Tuning a minibinder against a bacterial response regulator

The starting design is a 67-residue minibinder with this sequence: SFLSRLKSSDPAAISFIQFMIEYRYQLSPEDMVKITDAFLERNDFSDEEREDIKEVVQDIIEEVESQ

Its target is a bacterial two-component system response regulator: MTKKVLIVDDEQNIVTALEYLLGQSGYQVEVAQNGEEALAVVDSFAPDLVLLDVMMPRVNGYEVCRRLRERPEWRHVKIVMLSAKGREVEVSKGISLGADLYVVKPFSNTELVAQIDALLAGA

In silico complex, binder last:
């Protein structure tokens, strides 16, 4: 059964890299370039996992995470946050809002894919 | 530096090379090549600019492999 991953990031080079890496792993991938688009795409794409950039203008990754966790139909969706900011405060905030993982940029591609595989395999 | 080897002044090319430099120890050479191909397919560069970008990426790969 093909798992679906939504990438939410406004950095095109990151999106290009993640699309390639996750496509190589056999995932169905969609992209949203901001938080507003992400919230609309979630309804139509119904992702199993969201890779969610924290630092976005207007609707940031923390707000997207909060809104997904408030909706009963999306509480099961795995949320992996990506951020250049990895201080304990930023990580703790993401986890407290319901993220399953918080990953600091630049990330190891092999480790990120392995973590996504583990989350989607039944964690 | 690798940026100084890039002949293009296009902001997208500069940004991409900066990304490849930042991630050079996080990406395999094969991934770097494939991601570069994907980047070039999504952007409208001349043949000369495409070759320029590929050459700089190859220089980054060679530097990493020499470690």
């Amino acid at each position: 059964m093909t798992k679906k991953v939504l990438i939410v990031d406004d950095e095109q080079n990151i999106v290009t890299a993640l699309e390639y890496l996750l496509g190589q792993s056999g995932y169905q991938v969609e992209v949203a370039q901001n938080g507003e688009e992400a919230l609309a795409v979630v309804d139509s794409f119904a992702p199993d996992l969201v890779l969610l950039d924290v630092m976005m203008p207007r609707v940031n990754g923390y707000e997207v995470c909060r809104r997904l966790r408030e909706r009963p139909e999306w509480r099961h969706v795995k949320i992996v946050m990506l951020s250049a900011k990895g201080r304990e405060v930023e990580v703790s905030k993401g986890i407290s809002l319901g993220a399953d993982l918080y990953v600091v940029k630049p990330f190891s591609n092999t480790e990120l894919v392995a973590q996504i595989d583990a989350l989607l395999a039944g964690a | 530096s690798f940026l100084s080897r890039l002949k293009s002044s296009d902001p997208a090319a500069i940004s991409f090379i900066q990304f490849m430099i930042e991630y050079r120890y996080q990406l395999s050479p094969e991934d770097m090549v494939k991601i570069t191909d994907a980047f070039l397919e999504r952007n409208d560069f001349s043949d000369e600019e495409r070759e320029d970008i590929k050459e700089v990426v190859q220089d980054i790969i060679e530097e990493v492999e020499s470690q």

All structures and binding outcomes here are computer predictions, not measurements.

The binder meets the target with two helices. On helix 1, S15 hydrogen-bonds to target N13, F16 and F19 gather around that same residue, and Y23 and Q26 lie against the target loop running from P106 to S108. L27, in the binder's connecting loop, touches target N109. On helix 2, D31, K34 and I35 surround target Y20, while R42 reaches target T16 and E19. Each trial mutates the current lead, meaning the best design so far.

Trial 1. Q: Is predicted binding diminished in the L40->I/R42->K variant? A: No, it is about the same, and the starting design stays. Position 40, on helix 2, makes no lasting target contact as leucine or isoleucine. K42 gives up arginine's packing against target T16 but keeps the hydrogen bond to it and the salt bridge to target E19.

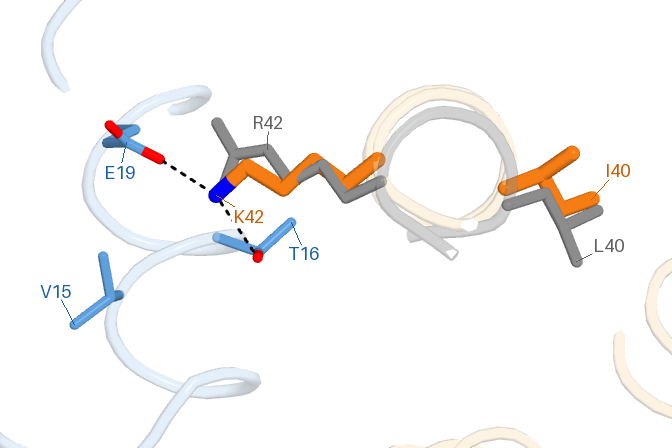
L40->I/R42->K near target V15, T16 and E19, with old side chains in gray, new ones in orange and target residues in blue. Each close-up shows one of several predicted models, with close polar atoms joined by dashes; a bond that most other predictions lack is treated as absent in the text.

Trial 2. Q: Would the R42->A variant be a stronger or a weaker candidate for binding? A: Weaker, by prediction. Alanine is short and uncharged, and the links to target T16 and E19 disappear. This suggests that the polar contacts on helix 2 help hold the binder in place.

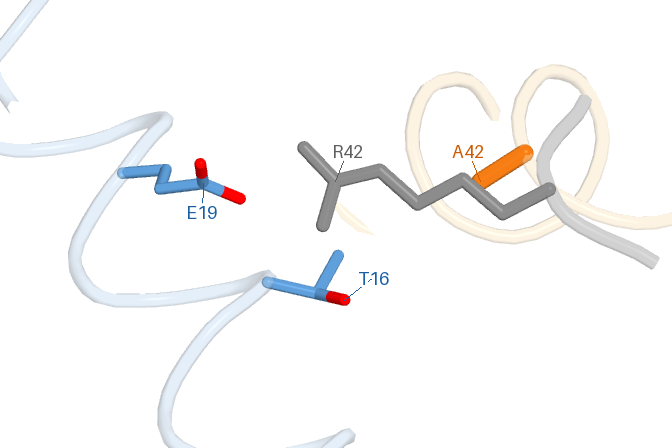
R42->A beside target T16 and E19.

Trial 3. Q: Does F39->Y leave the computed affinity intact? A: No, it drops. On helix 2, both phenylalanine and tyrosine only graze target N13 and T16, so the contacts do not explain the cost of the added hydroxyl.

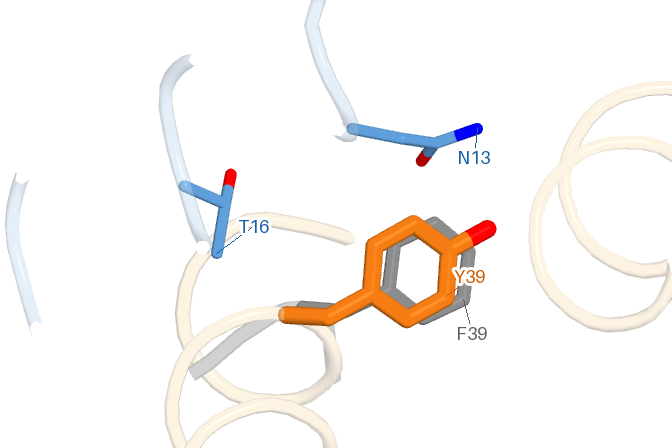
F39->Y with target N13 and T16.

Trial 4. Q: Is modelled binding diminished in the R42->T variant? A: Yes, it is. Threonine can form hydrogen bonds, but here it holds on to neither T16 nor E19 of the target. Taken with alanine, this implies that position 42 needs reach, positive charge or both.

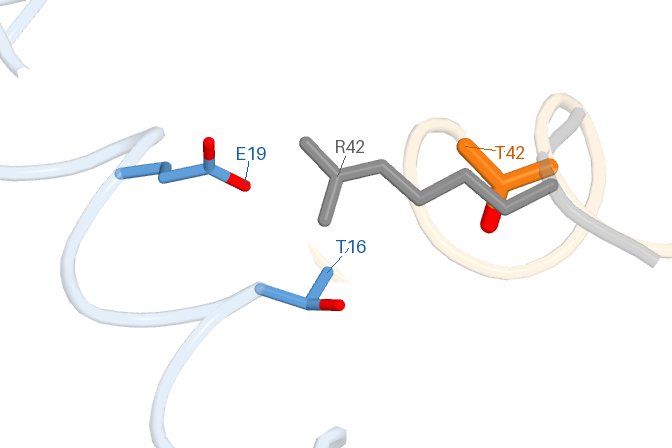
R42->T alongside target T16 and E19.

Trial 5. Q: Would R42->K alone make a stronger or a weaker candidate? A: Stronger, the prediction says, and K42 enters the current lead. Lysine is long and positive, and it preserves the hydrogen bond to target T16 and the salt bridge to E19. It adds no contact, so its edge over arginine is unexplained. Comparison with trial 1 suggests that L40->I cancels the benefit.

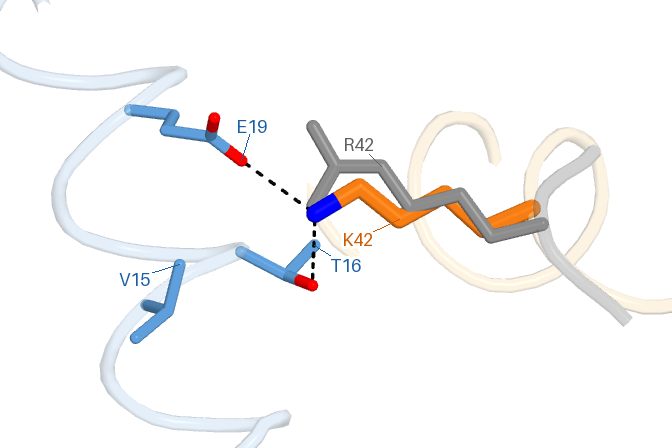
R42->K near target V15, T16 and E19.

Trial 6. Q: Does D31->E preserve the expected affinity? A: No, it falls. In the current lead, D31 on helix 2 rests against target Y20 and hydrogen-bonds to both Y20 and N109. Glutamate, one carbon longer, exchanges all this for contact with target L21. In these surroundings, the new packing apparently does not repay the lost bonds.

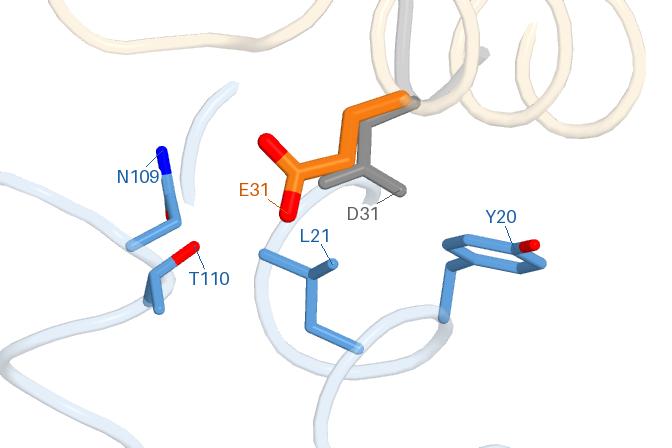
D31->E among target Y20, L21, N109 and T110.

Trial 7. Q: Does F19->L diminish predicted binding? A: Yes, severely. From helix 1, the F19 ring covers N13, I14 and A17 on the target helix. With leucine, the binder cannot be placed reliably, so there are no new contacts to read. A smaller hydrophobic side chain may fill this patch too poorly.

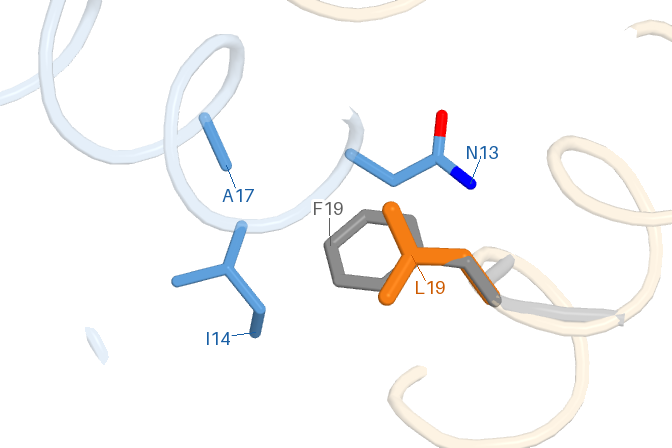
F19->L, overlaid on the earlier design's pose, with target N13, I14 and A17.

Trial 8. Q: Would the Q26->H variant bind more strongly or more weakly? A: Neither; it is predicted to be about equivalent and is not kept. Q26 on helix 1 lies against target F107 and S108. Histidine retains both, adding contact with P106 and a hydrogen bond between its backbone and that of target N109. Extra contacts do not necessarily make a better design.

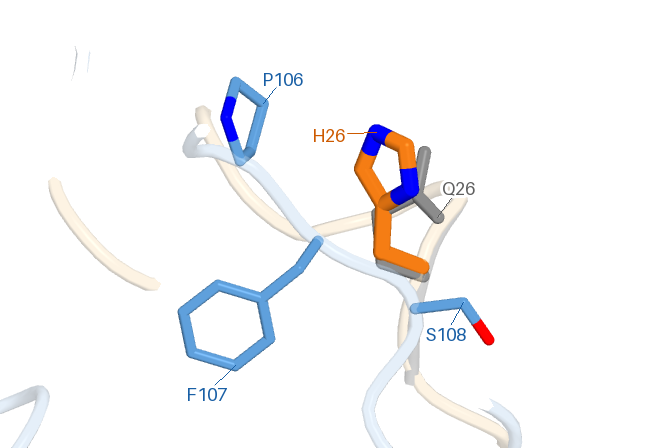
Q26->H beside target P106, F107 and S108.

Trial 9. Q: Is the modelled affinity intact after Y23->T? A: No, it declines. Y23 on helix 1 spans I14 on the target helix and P106 and F107 in the target loop. Threonine merely brushes target N109, and binder Q26 also loses contact with F107. The large ring probably bridges the two parts of the site while supporting its neighbour.

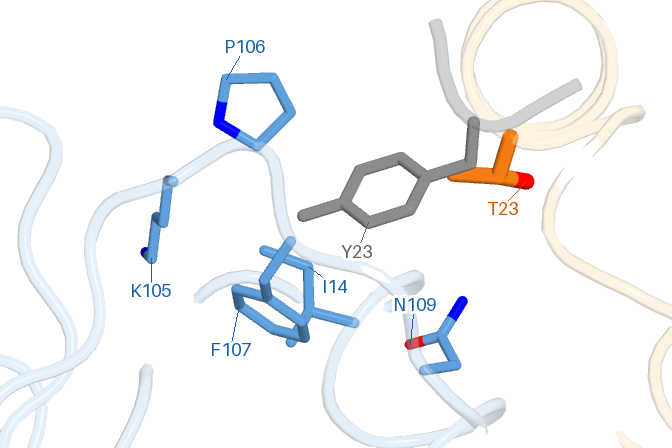
Y23->T with target I14, K105, P106, F107 and N109.

Trial 10. Q: Is computed binding reduced in the K34->Y variant? A: Yes, greatly. K34 on helix 2 lies against target Y20, an arrangement that suits lysine's flexible carbon chain. The tyrosine variant yields no trustworthy complex. A bulky, rigid ring may be hard to fit beside Y20.

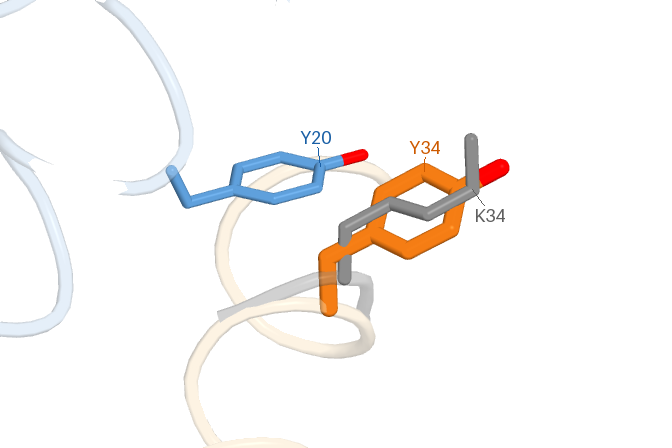
K34->Y next to target Y20.

Trial 11. Q: Would F19->M give a stronger or a weaker candidate? A: Far weaker, according to the prediction. Methionine is hydrophobic and adaptable, but it lacks the flat face that phenylalanine presents to target N13, I14 and A17. No dependable binding mode emerges, which suggests that hydrophobicity alone is insufficient here.

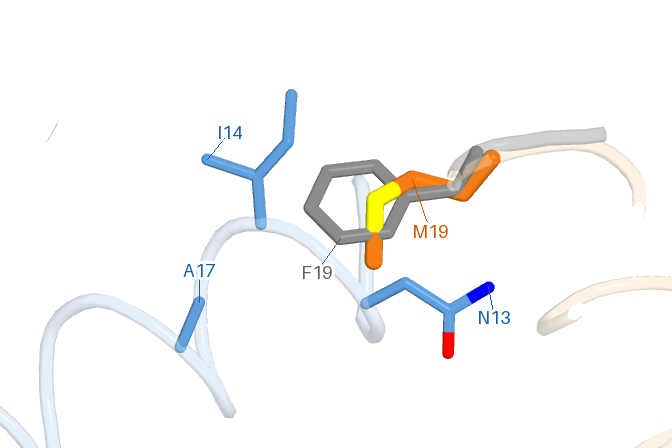
F19->M near target N13, I14 and A17.

Trial 12. Q: Does F19->I leave the predicted affinity intact? A: No, it drops sharply. With branched isoleucine replacing the ring that covers target N13, I14 and A17, the binder's placement is again uncertain. Three nonaromatic hydrophobic replacements fare alike, pointing to a need for phenylalanine's size and shape.

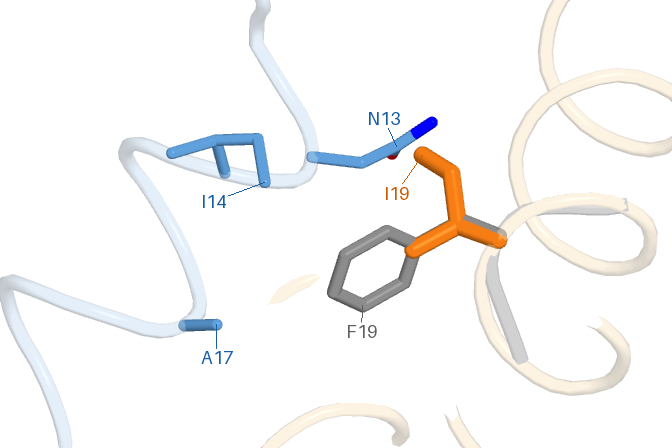
F19->I, superimposed on the earlier design's pose, with target N13, I14 and A17.

Trial 13. Q: Is expected binding diminished by K34->T? A: Yes, by a wide margin. Threonine replaces the lysine lying along target Y20, and the variant has no convincing docked position. Since threonine is small, bulk cannot be the whole story at position 34. Its branching next to the backbone, which helices tend to disfavor, may matter.

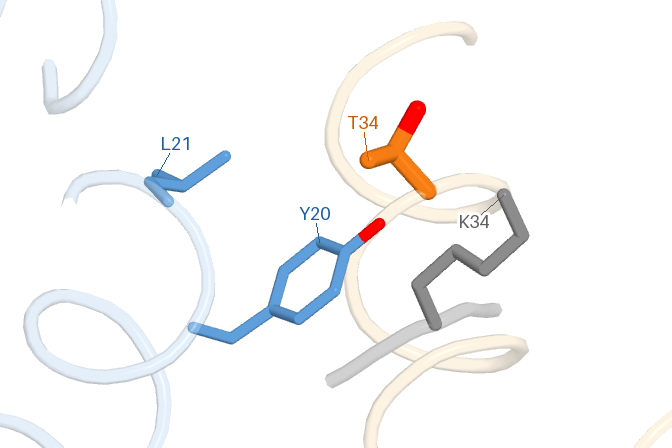
K34->T beside target Y20 and L21.

Trial 14. Q: Would the K34->I variant be a stronger or a weaker binder? A: Much weaker, as modelled. Isoleucine could in principle offer target Y20 a hydrophobic surface, but no reliable complex results. Like threonine, it branches close to the backbone, so this position may be intolerant of both branched and bulky side chains.

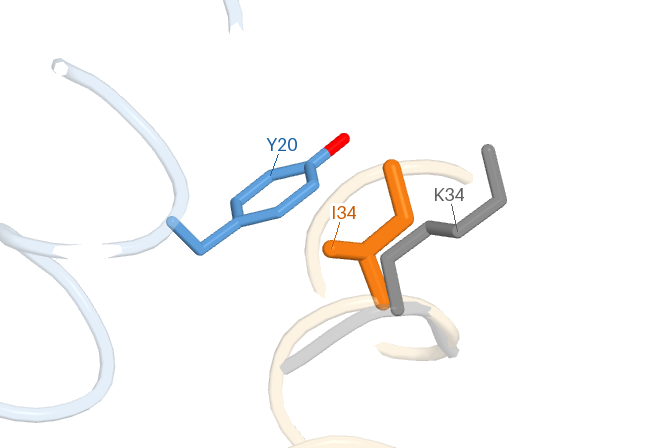
K34->I, laid onto the earlier design's pose, with target Y20.

Trial 15. Q: Does L27->W leave the computed affinity unchanged? A: No, it increases greatly, and W27 joins K42 in the current lead. From the binder's loop, leucine reaches only target N109. Tryptophan also reaches A17 and F107 and hydrogen-bonds to the F107 backbone, as its ring NH allows. Binder Q26 shifts from target S108 to P106, and binder F16 leaves target N13. The broad ring plausibly outweighs these losses by engaging the target's helix and loop together.

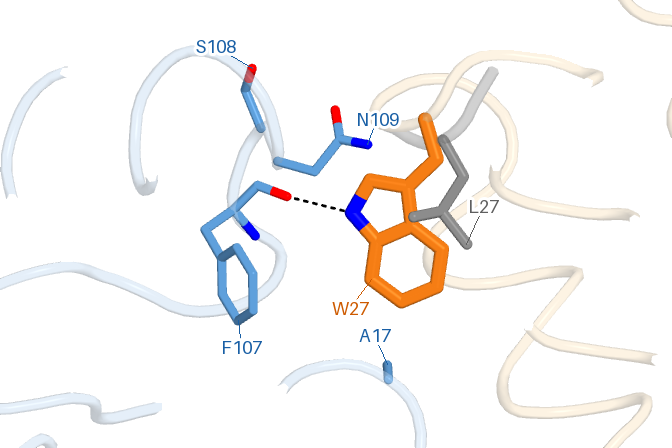
L27->W among target A17, F107, S108 and N109.

Trial 16. Q: Is predicted binding diminished in the D31->E/K34->G variant? A: No, it is enhanced, and both mutations are carried forward. Position 31 lets go of target Y20 and lies against L21 and N109, keeping a hydrogen bond to N109, while G34 only skims Y20. Binder W27 and I35 both gain contact with target L21. Removing the lysine side chain may let helix 2 settle differently, as bulky or branched replacements might not. However, glycine is not tested alone and W27 is absent in trial 6, so neither mutation can take the credit.

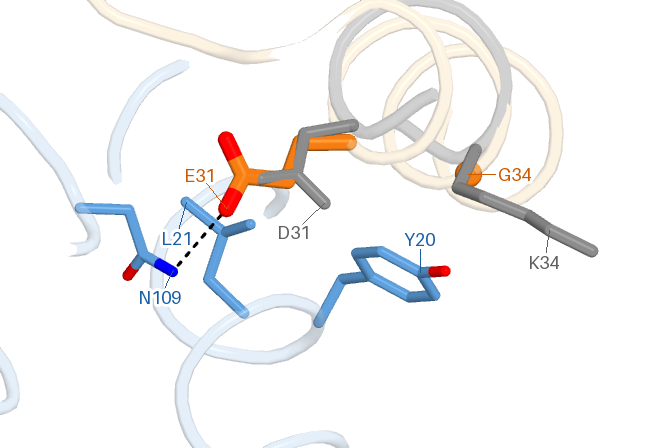
D31->E/K34->G with target Y20, L21 and N109.

Trial 17. Q: Would Q26->L make the candidate stronger or weaker? A: Neither; modelled binding is about the same, and Q26 stays. Glutamine now rests on target P106 and F107 and hydrogen-bonds to the S108 backbone. Leucine cannot make that side-chain bond but touches all three residues, so packing seems an adequate substitute.

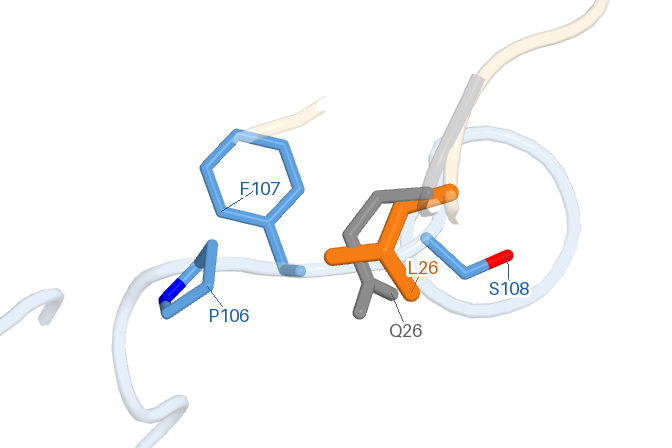
Q26->L alongside target P106, F107 and S108.

Trial 18. Q: Does W27->Y keep the expected affinity intact? A: No, it drops. Tyrosine still meets target L21 and N109 but loses A17 and F107, including the backbone hydrogen bond. Binder Q26 regains packing against target S108, evidently too little to compensate. A single ring appears unable to match tryptophan's span and bonding geometry.

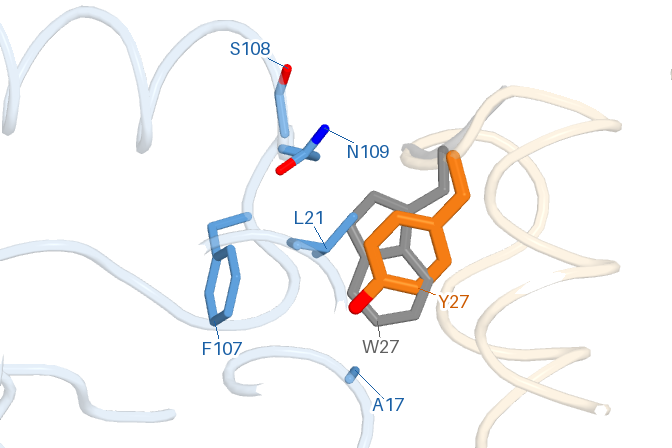
W27->Y among target A17, L21, F107, S108 and N109.

Trial 19. Q: Is computed binding diminished in the E31->R variant? A: Yes, it is. Arginine still touches target L21 and N109, but the hydrogen bond to N109 is gone and binder W27 loses contact with L21. The longer, oppositely charged side chain may both pair poorly with N109 and disturb the tryptophan.

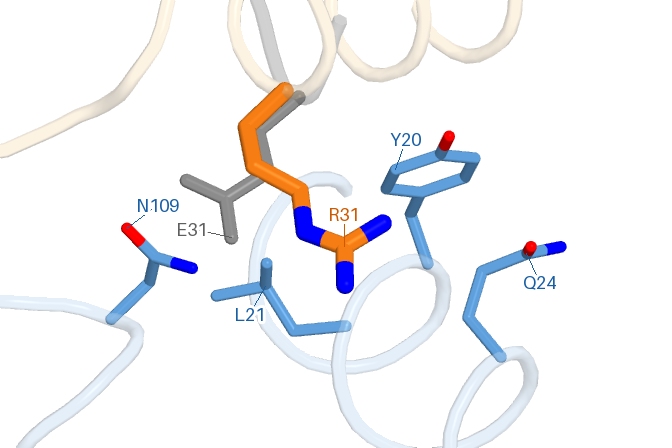
E31->R near target Y20, L21, Q24 and N109.

The best design overall comes from trial 16 and carries L27->W/D31->E/K34->G/R42->K. It is predicted to bind far better than the starting design, and its interface is modelled with confidence. Its sequence is: SFLSRLKSSDPAAISFIQFMIEYRYQWSPEEMVGITDAFLEKNDFSDEEREDIKEVVQDIIEEVESQ

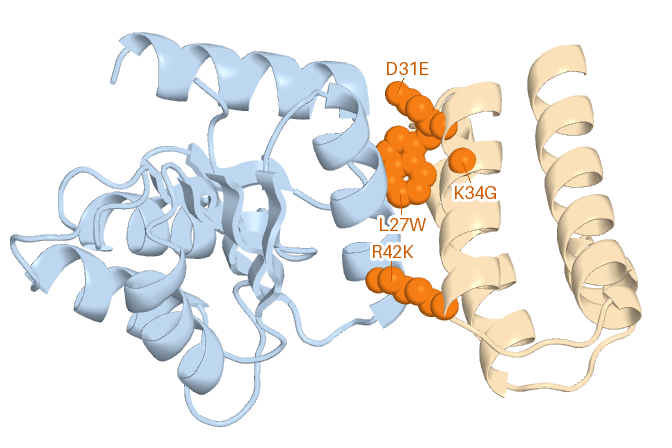
The whole final complex, with the target in pale blue, the binder in pale orange and the side chains that differ from the start as orange spheres.

For this target, the predictions favor aromatic side chains at three binder positions. Phenylalanine at 19 covers target N13, I14 and A17, and tyrosine at 23 lies on P106 and F107. Tryptophan at 27, the source of the largest gain, links target A17 and L21 with F107 and N109 while bonding to the loop backbone.

Around these rings, the predictions favor well-placed polar groups: a long positive side chain at 42, preferably lysine, for target T16 and E19, and an acidic one at 31 that can hydrogen-bond to target N109. Glutamate at 31 is favored only in the design that also has W27 and G34. Position 26 is more forgiving, accepting glutamine, histidine or leucine. Binder S15, E22 and I35 also contact the target, though no trial tests them.

The changes to avoid are nonaromatic replacements at 19, smaller side chains at 23 or 27, arginine at 31, bulky or branched residues at 34, tyrosine at 39, and short, neutral residues at 42.